The target is a PTS EIIB type-2 domain-containing protein from Eubacteriales.

Target sequence: MLKVNTVCINGMGSSLILKMTVEKAFKELGIDAQVTHMDAGQFKGRHLPDVCITTPSLARTIGEQEGMILITTKNFTDVKAIKEKIREALNIEEQ

Starting binder: SNPSDEEIERFLRVLARRMRRFQRRMGLEINMTFIETLTVDKVRELMRHLGNASLEQVLRSIVRHVFMNYMNEELRRELREFVREVMREAGQ

All structures and outcomes described here are computed predictions, and none has been measured.

## Variant 1: V66H

V66, in the binder's helix 4, rests against target T77. Swapping it for histidine is predicted to strengthen binding, and the variant becomes the baseline. H66 hydrogen-bonds to T77, so a polar partner for that hydroxyl may be what helps here. Other contacts shift too: binder K42 gains a salt bridge to target E23, while binder H65 loses its hydrogen bond to target S14.

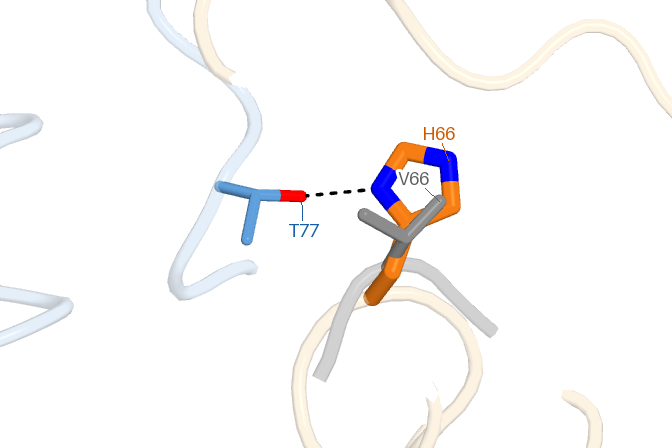
V66H beside target T77, with the old side chain gray, the new one orange and the target blue. The close-ups each come from a single predicted structure, whose polar contacts are dashed; the text follows the consensus of the predictions, so the two can differ.

## Variant 2: N31D

Binder loop residue N31, which lies against target D78, becomes aspartate. Predicted affinity falls, and the swap is dropped. D31 touches target D78 and K80, and repulsion between the two aspartates may be the cost in this setting. Binder L50 also loses contact with target M12.

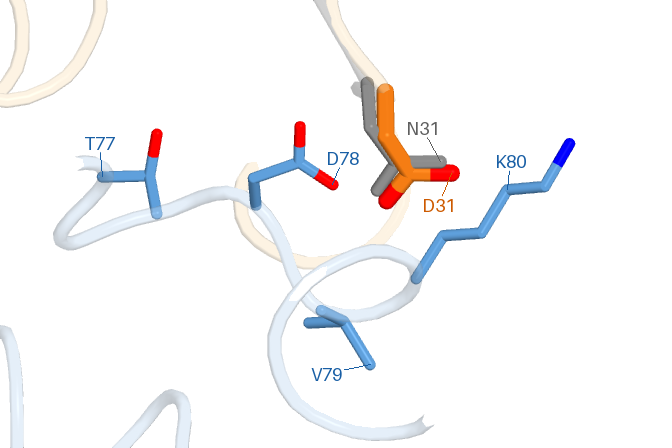
N31D with target T77, D78, V79 and K80.

## Variant 3: K42E

This swap reverses the charge of binder K42, a helix 3 residue that touches target M20 and pairs with E23. The modelled interaction gets much stronger, and K42E joins V66H in the baseline.

E42 keeps the M20 contact and forms a salt bridge with target K24. Nearby, binder E45 gains a salt bridge to target K19, and binder T37 a backbone hydrogen bond to K24. Engaging these lysines apparently outweighs having E42 close to the negative E23.

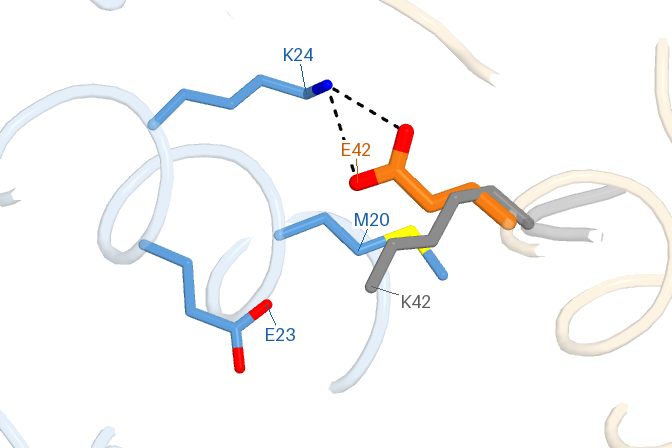
K42E with target M20, E23 and K24.

## Variant 4: L46A and L50R

In binder helix 3, L46 sits against target L16, I17 and M20, while L50 only grazes G13. With alanine and arginine in their places, the variant underperforms in silico and is set aside. A46 hardly reaches L16 and M20, and R50 finds no lasting partner. Lost hydrophobic contact is a likely cause, though the two swaps cannot be separated.

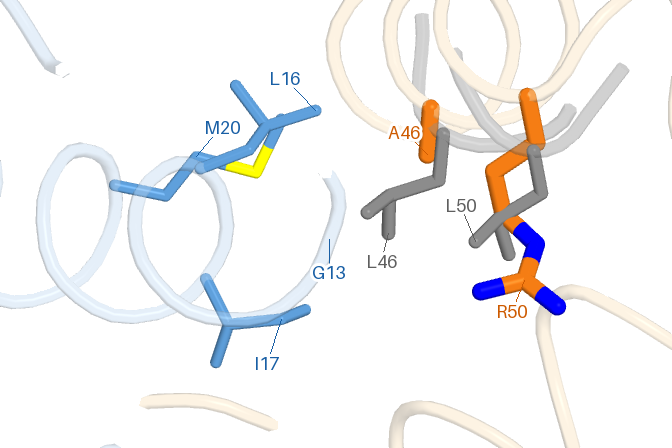
L46A and L50R with target G13, L16, I17 and M20.

## Variant 5: N31D

The aspartate swap returns on the baseline containing E42, where binder N31 only brushes target residues T77 to K80. This time it is predicted to be tolerated, with no gain, and the baseline stays. D31 touches target K80 but remains near D78, so attraction and repulsion may roughly cancel. The same swap can fare differently once the rest of the binder changes.

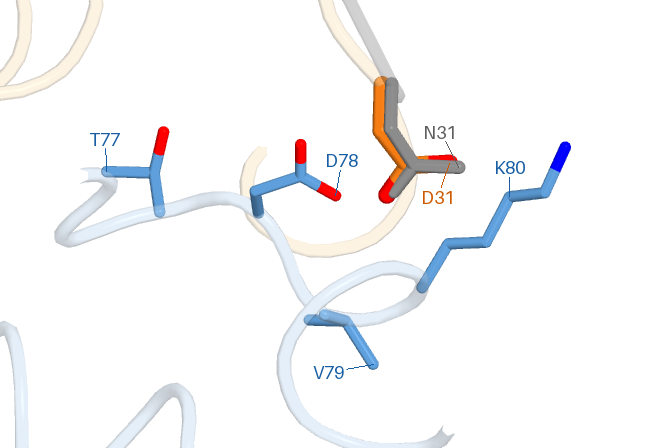
N31D near target residues T77 to K80.

## Variant 6: N31D and H66V

N31D, at that lightly touching loop position, is now paired with a return to valine at binder H66, which hydrogen-bonds to target T77. Predicted affinity is about unchanged, and neither swap is kept. D31 hydrogen-bonds to the backbone of target V79 and K80, still near D78, while V66 leans on T77. Either the new bonds offset the lost one, or histidine matters less on this baseline.

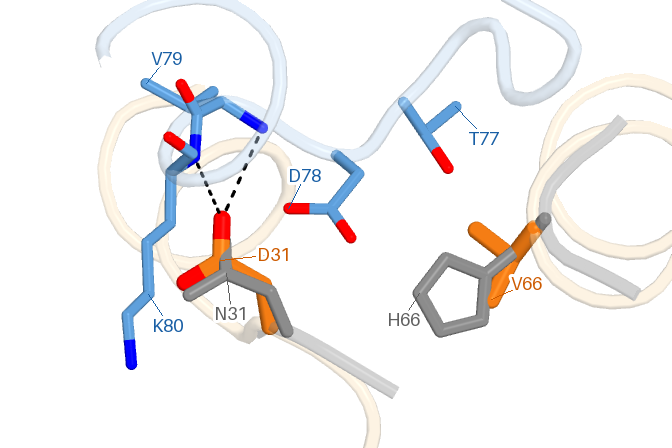
N31D and H66V with target T77, D78, V79 and K80.

## Variant 7: H65Q

Glutamine replaces binder H65, which contacts target S14, I17 and F76 from helix 4. The modelled interaction holds about steady, and the baseline keeps histidine. Q65 retains S14 and I17 but not F76, and binder L46 loses touch with I17. This suggests that the histidine ring is not essential.

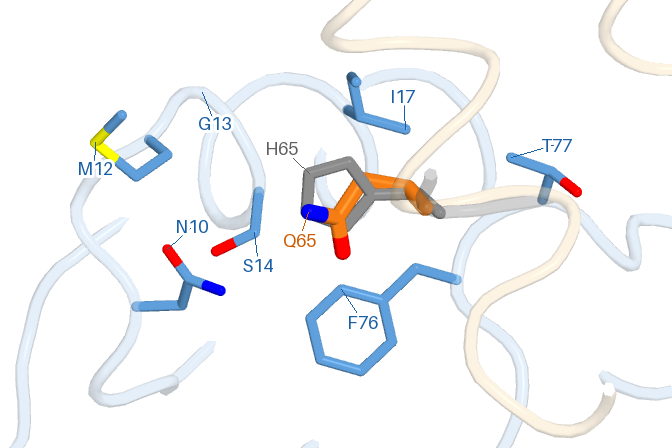
H65Q among target residues including S14, I17 and F76.

## Variant 8: H49Y and H65Y

Two binder histidines become tyrosine: H49 in helix 3, which touches target L16 and H37, and H65, which touches target S14, I17 and F76. In silico the variant performs much like the baseline, and it is not adopted. Both tyrosines keep the old contacts. Y49 adds target G13, while Y65 adds target M12 and a hydrogen bond to the G11 backbone. The contacts do not explain why these additions bring no gain.

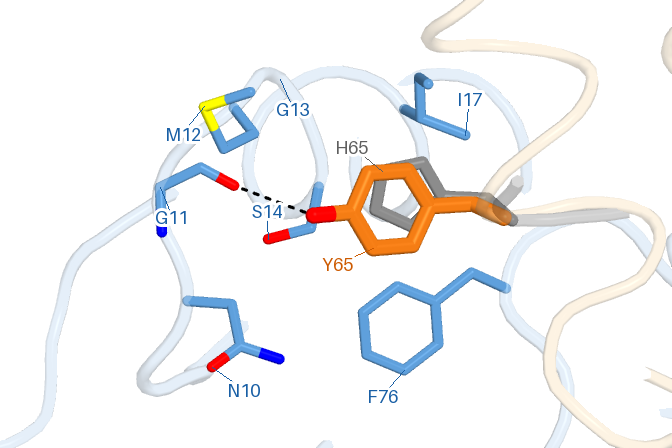
H65Y among target residues including G11, M12, S14, I17 and F76.

## Variant 9: F34V

F34, in binder helix 2, lies across target I17, T21, K24 and T77. Shrinking it to valine is predicted to be very damaging, so phenylalanine stays. V34 still meets T21, K24 and T77 but falls short of I17. The large ring probably fills a space that a short, branched side chain cannot.

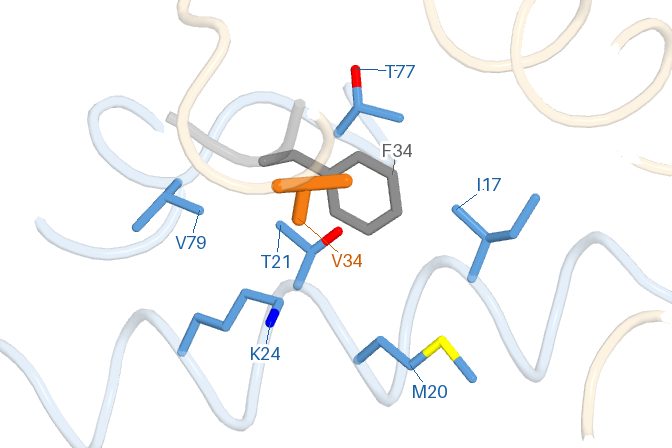
F34V with target I17, M20, T21, K24, T77 and V79.

## Variant 10: H49E and H65W

Binder H49, next to target L16 and H37, now becomes glutamate, and binder H65, next to target S14, I17 and F76, becomes tryptophan. The pair is predicted to be advantageous, and both swaps enter the baseline.

E49 touches only L16. W65 keeps the histidine's contacts and hydrogen-bonds to the backbone of target M12. An indole offers both a broad nonpolar face and an NH donor, which could suit this site, but neither swap is tested alone, so the credit belongs to the pair.

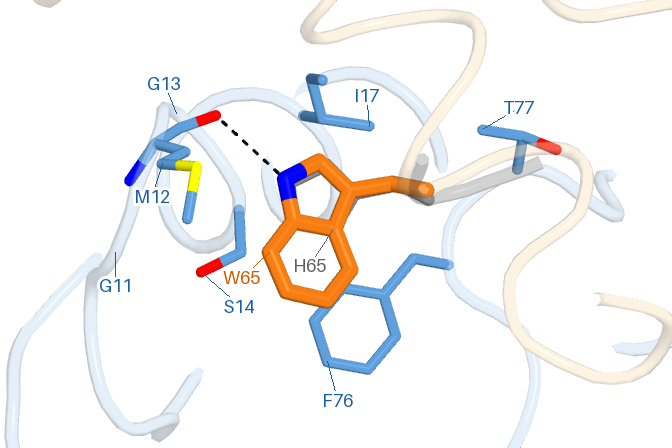
H65W among target residues including M12, S14, I17 and F76.

## Variant 11: E42M and L46R

Methionine replaces binder E42, which touches target M20 and pairs with K24, and arginine replaces binder L46, which covers target L16, I17 and M20. Predicted affinity falls sharply, and the baseline stands. The binder can no longer be placed reliably, so its new contacts are unknown. Removing a salt bridge and putting a charge on a hydrophobic patch could each contribute.

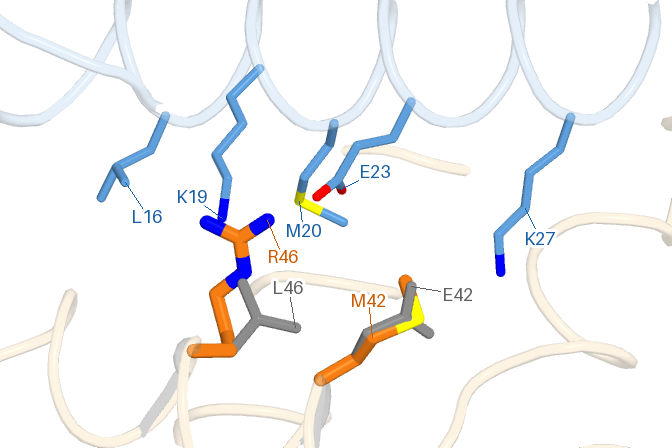
E42M and L46R with target L16, K19, M20, E23 and K27, the old binder overlaid on the new pose.

## Variant 12: F34R

Binder F34, now in contact with target I17, M20, T21, K24 and T77, is swapped for arginine. The modelled interaction gets far weaker, and the swap is discarded. No trustworthy arrangement of the complex emerges. As with valine, losing the ring is the likely problem, perhaps compounded by a positive charge near target K24.

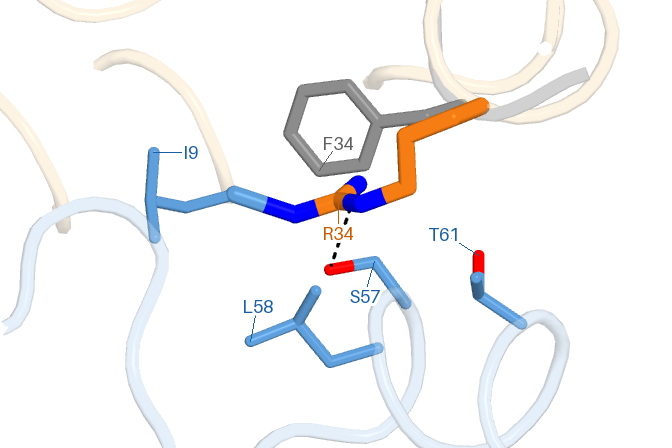
F34R with target I9, S57, L58 and T61, the old binder overlaid on the new pose.

## Variant 13: L38Y

L38, in a binder loop, makes only glancing contact with target K24. Tyrosine here is predicted to weaken binding greatly, so leucine remains. The binder's placement becomes uncertain, and the old contact does not explain so large an effect. One possibility is that leucine supports the binder's own shape between helices 2 and 3.

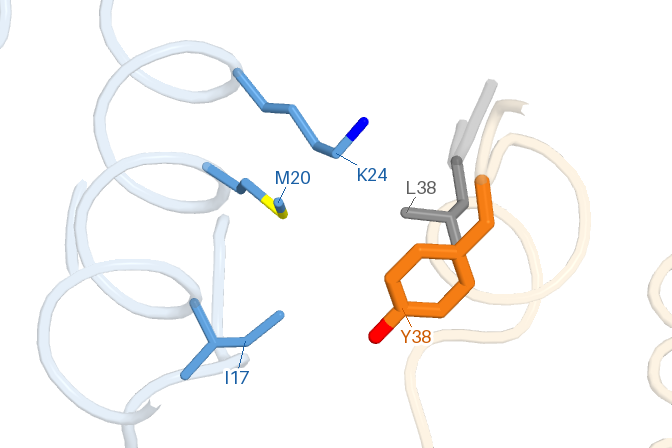
L38Y with target I17, M20 and K24.

## Variant 14: T33Q

Binder T33, resting on target V79 from helix 2, becomes glutamine. The variant underperforms in silico and is not carried forward. Q33 keeps the V79 contact and even adds a hydrogen bond to target E28, so the contacts alone do not account for the loss. Holding a longer, flexible side chain in place may cost more than the bond returns.

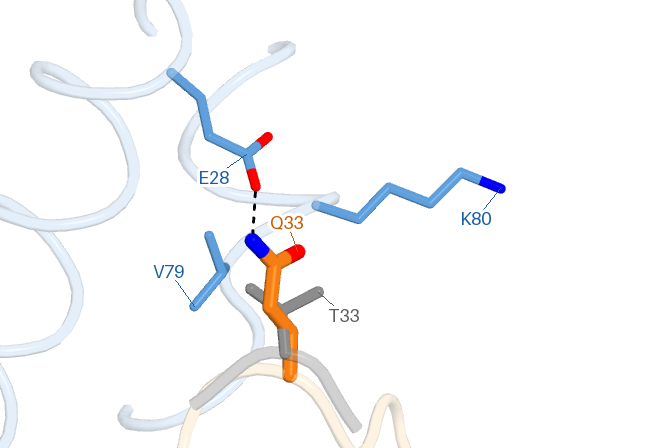
T33Q with target E28, V79 and K80.

## Variant 15: E42R

Arginine takes the place of binder E42, which lies on target M20, near E23, and forms a salt bridge with K24. This is predicted to be severely damaging, and glutamate is retained. The modelled complex is too uncertain to read contacts from. Since lysine also does much worse than glutamate here, a positive charge near target K24 is the probable fault.

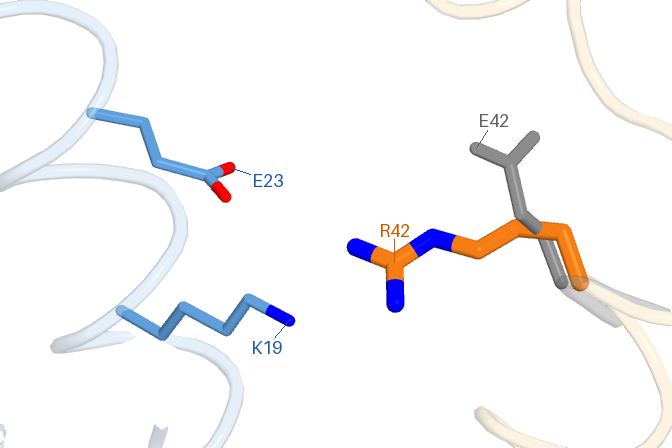
E42R with target K19 and E23, the old binder overlaid on the new pose.

## Variant 16: T37S and H66I

Binder T37, in helix 2, hydrogen-bonds to target K24, and binder H66 to target T77. When they become serine and isoleucine, predicted affinity falls steeply, and neither swap is kept. There is no dependable pose to inspect. The tolerance of valine at position 66 in variant 6 casts some suspicion on T37S, but isoleucine is bulkier and the baseline differs, so the cause stays open.

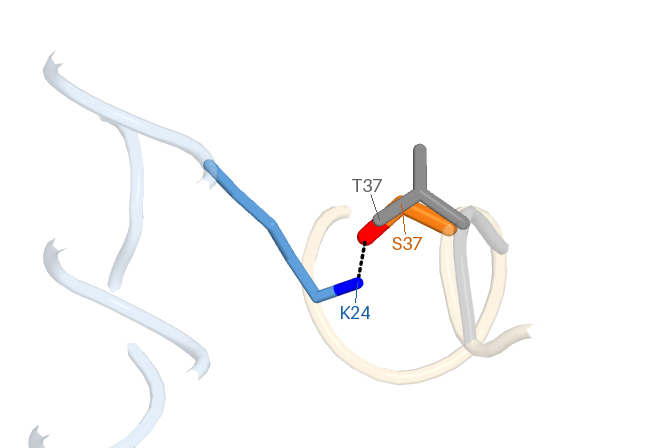
T37S beside target K24.

## Variant 17: E42Q and M68Y

Binder E42, the partner of target M20 and K24, becomes glutamine, while binder loop residue M68, which touches target F76, becomes tyrosine. Together they are predicted to weaken binding, leaving the baseline as it is. Q42 keeps M20 but trades the K24 salt bridge for a hydrogen bond. Y68 still meets F76, and binder N69 gains contacts with target K74 and N75. A cost from the lost charge would fit the other swaps at position 42, though tyrosine may share the blame.

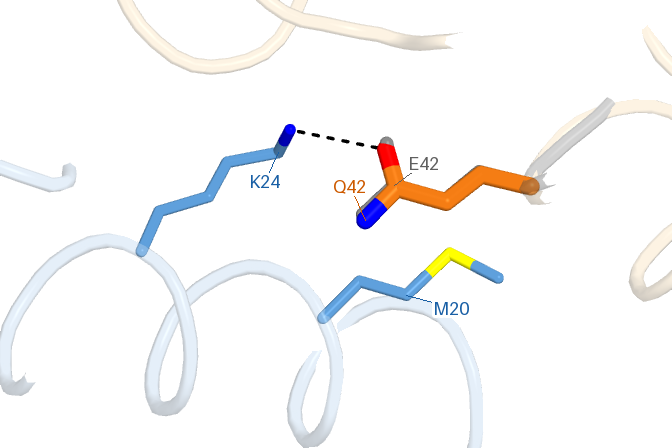
E42Q with target M20 and K24.

## What the target wants

The best design carries K42E, H49E, H65W and V66H. It far outperforms the starting binder in silico, and its interface is predicted with confidence.

Final binder: SNPSDEEIERFLRVLARRMRRFQRRMGLEINMTFIETLTVDEVRELMRELGNASLEQVLRSIVRWHFMNYMNEELRRELREFVREVMREAGQ

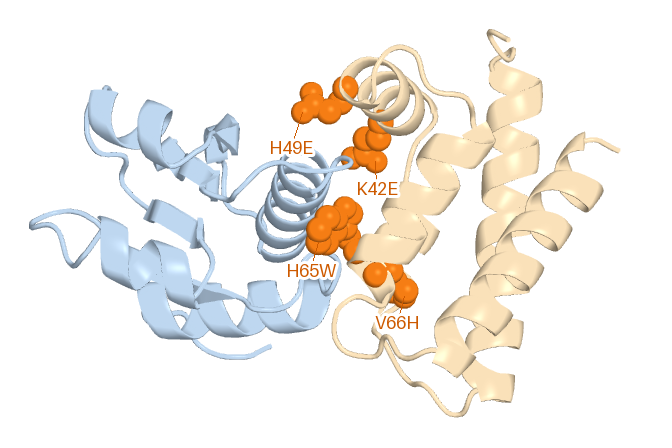
The final complex, with the target pale blue, the binder pale orange and the side chains changed by K42E, H49E, H65W and V66H as orange spheres.

The predictions favor a hydrophobic center over target L16, I17 and M20, supplied by a large aromatic ring at binder position 34 and leucine at 46. Beside it they favor acidic side chains facing the target's lysines, with binder E42 pairing with K24 and binder E45 with K19. The charge at position 42 has the clearest support from single swaps.

In helix 4, binder position 65 accepts several side chains against target S14 and I17, and the best modelled combination is tryptophan there with glutamate at 49. Histidine at 66 offers target T77 a hydrogen bond, although its advantage may depend on context. Binder T33, T37 and L38 are best left alone, with the evidence for T37 coming only from a paired swap.

The predictions disfavor a positive charge at binder position 42, small or charged replacements for F34 and probably L46, and tyrosine at 38. Aspartate at 31, near target D78, is neutral at best. An extra hydrogen bond or contact is not enough by itself to raise predicted affinity.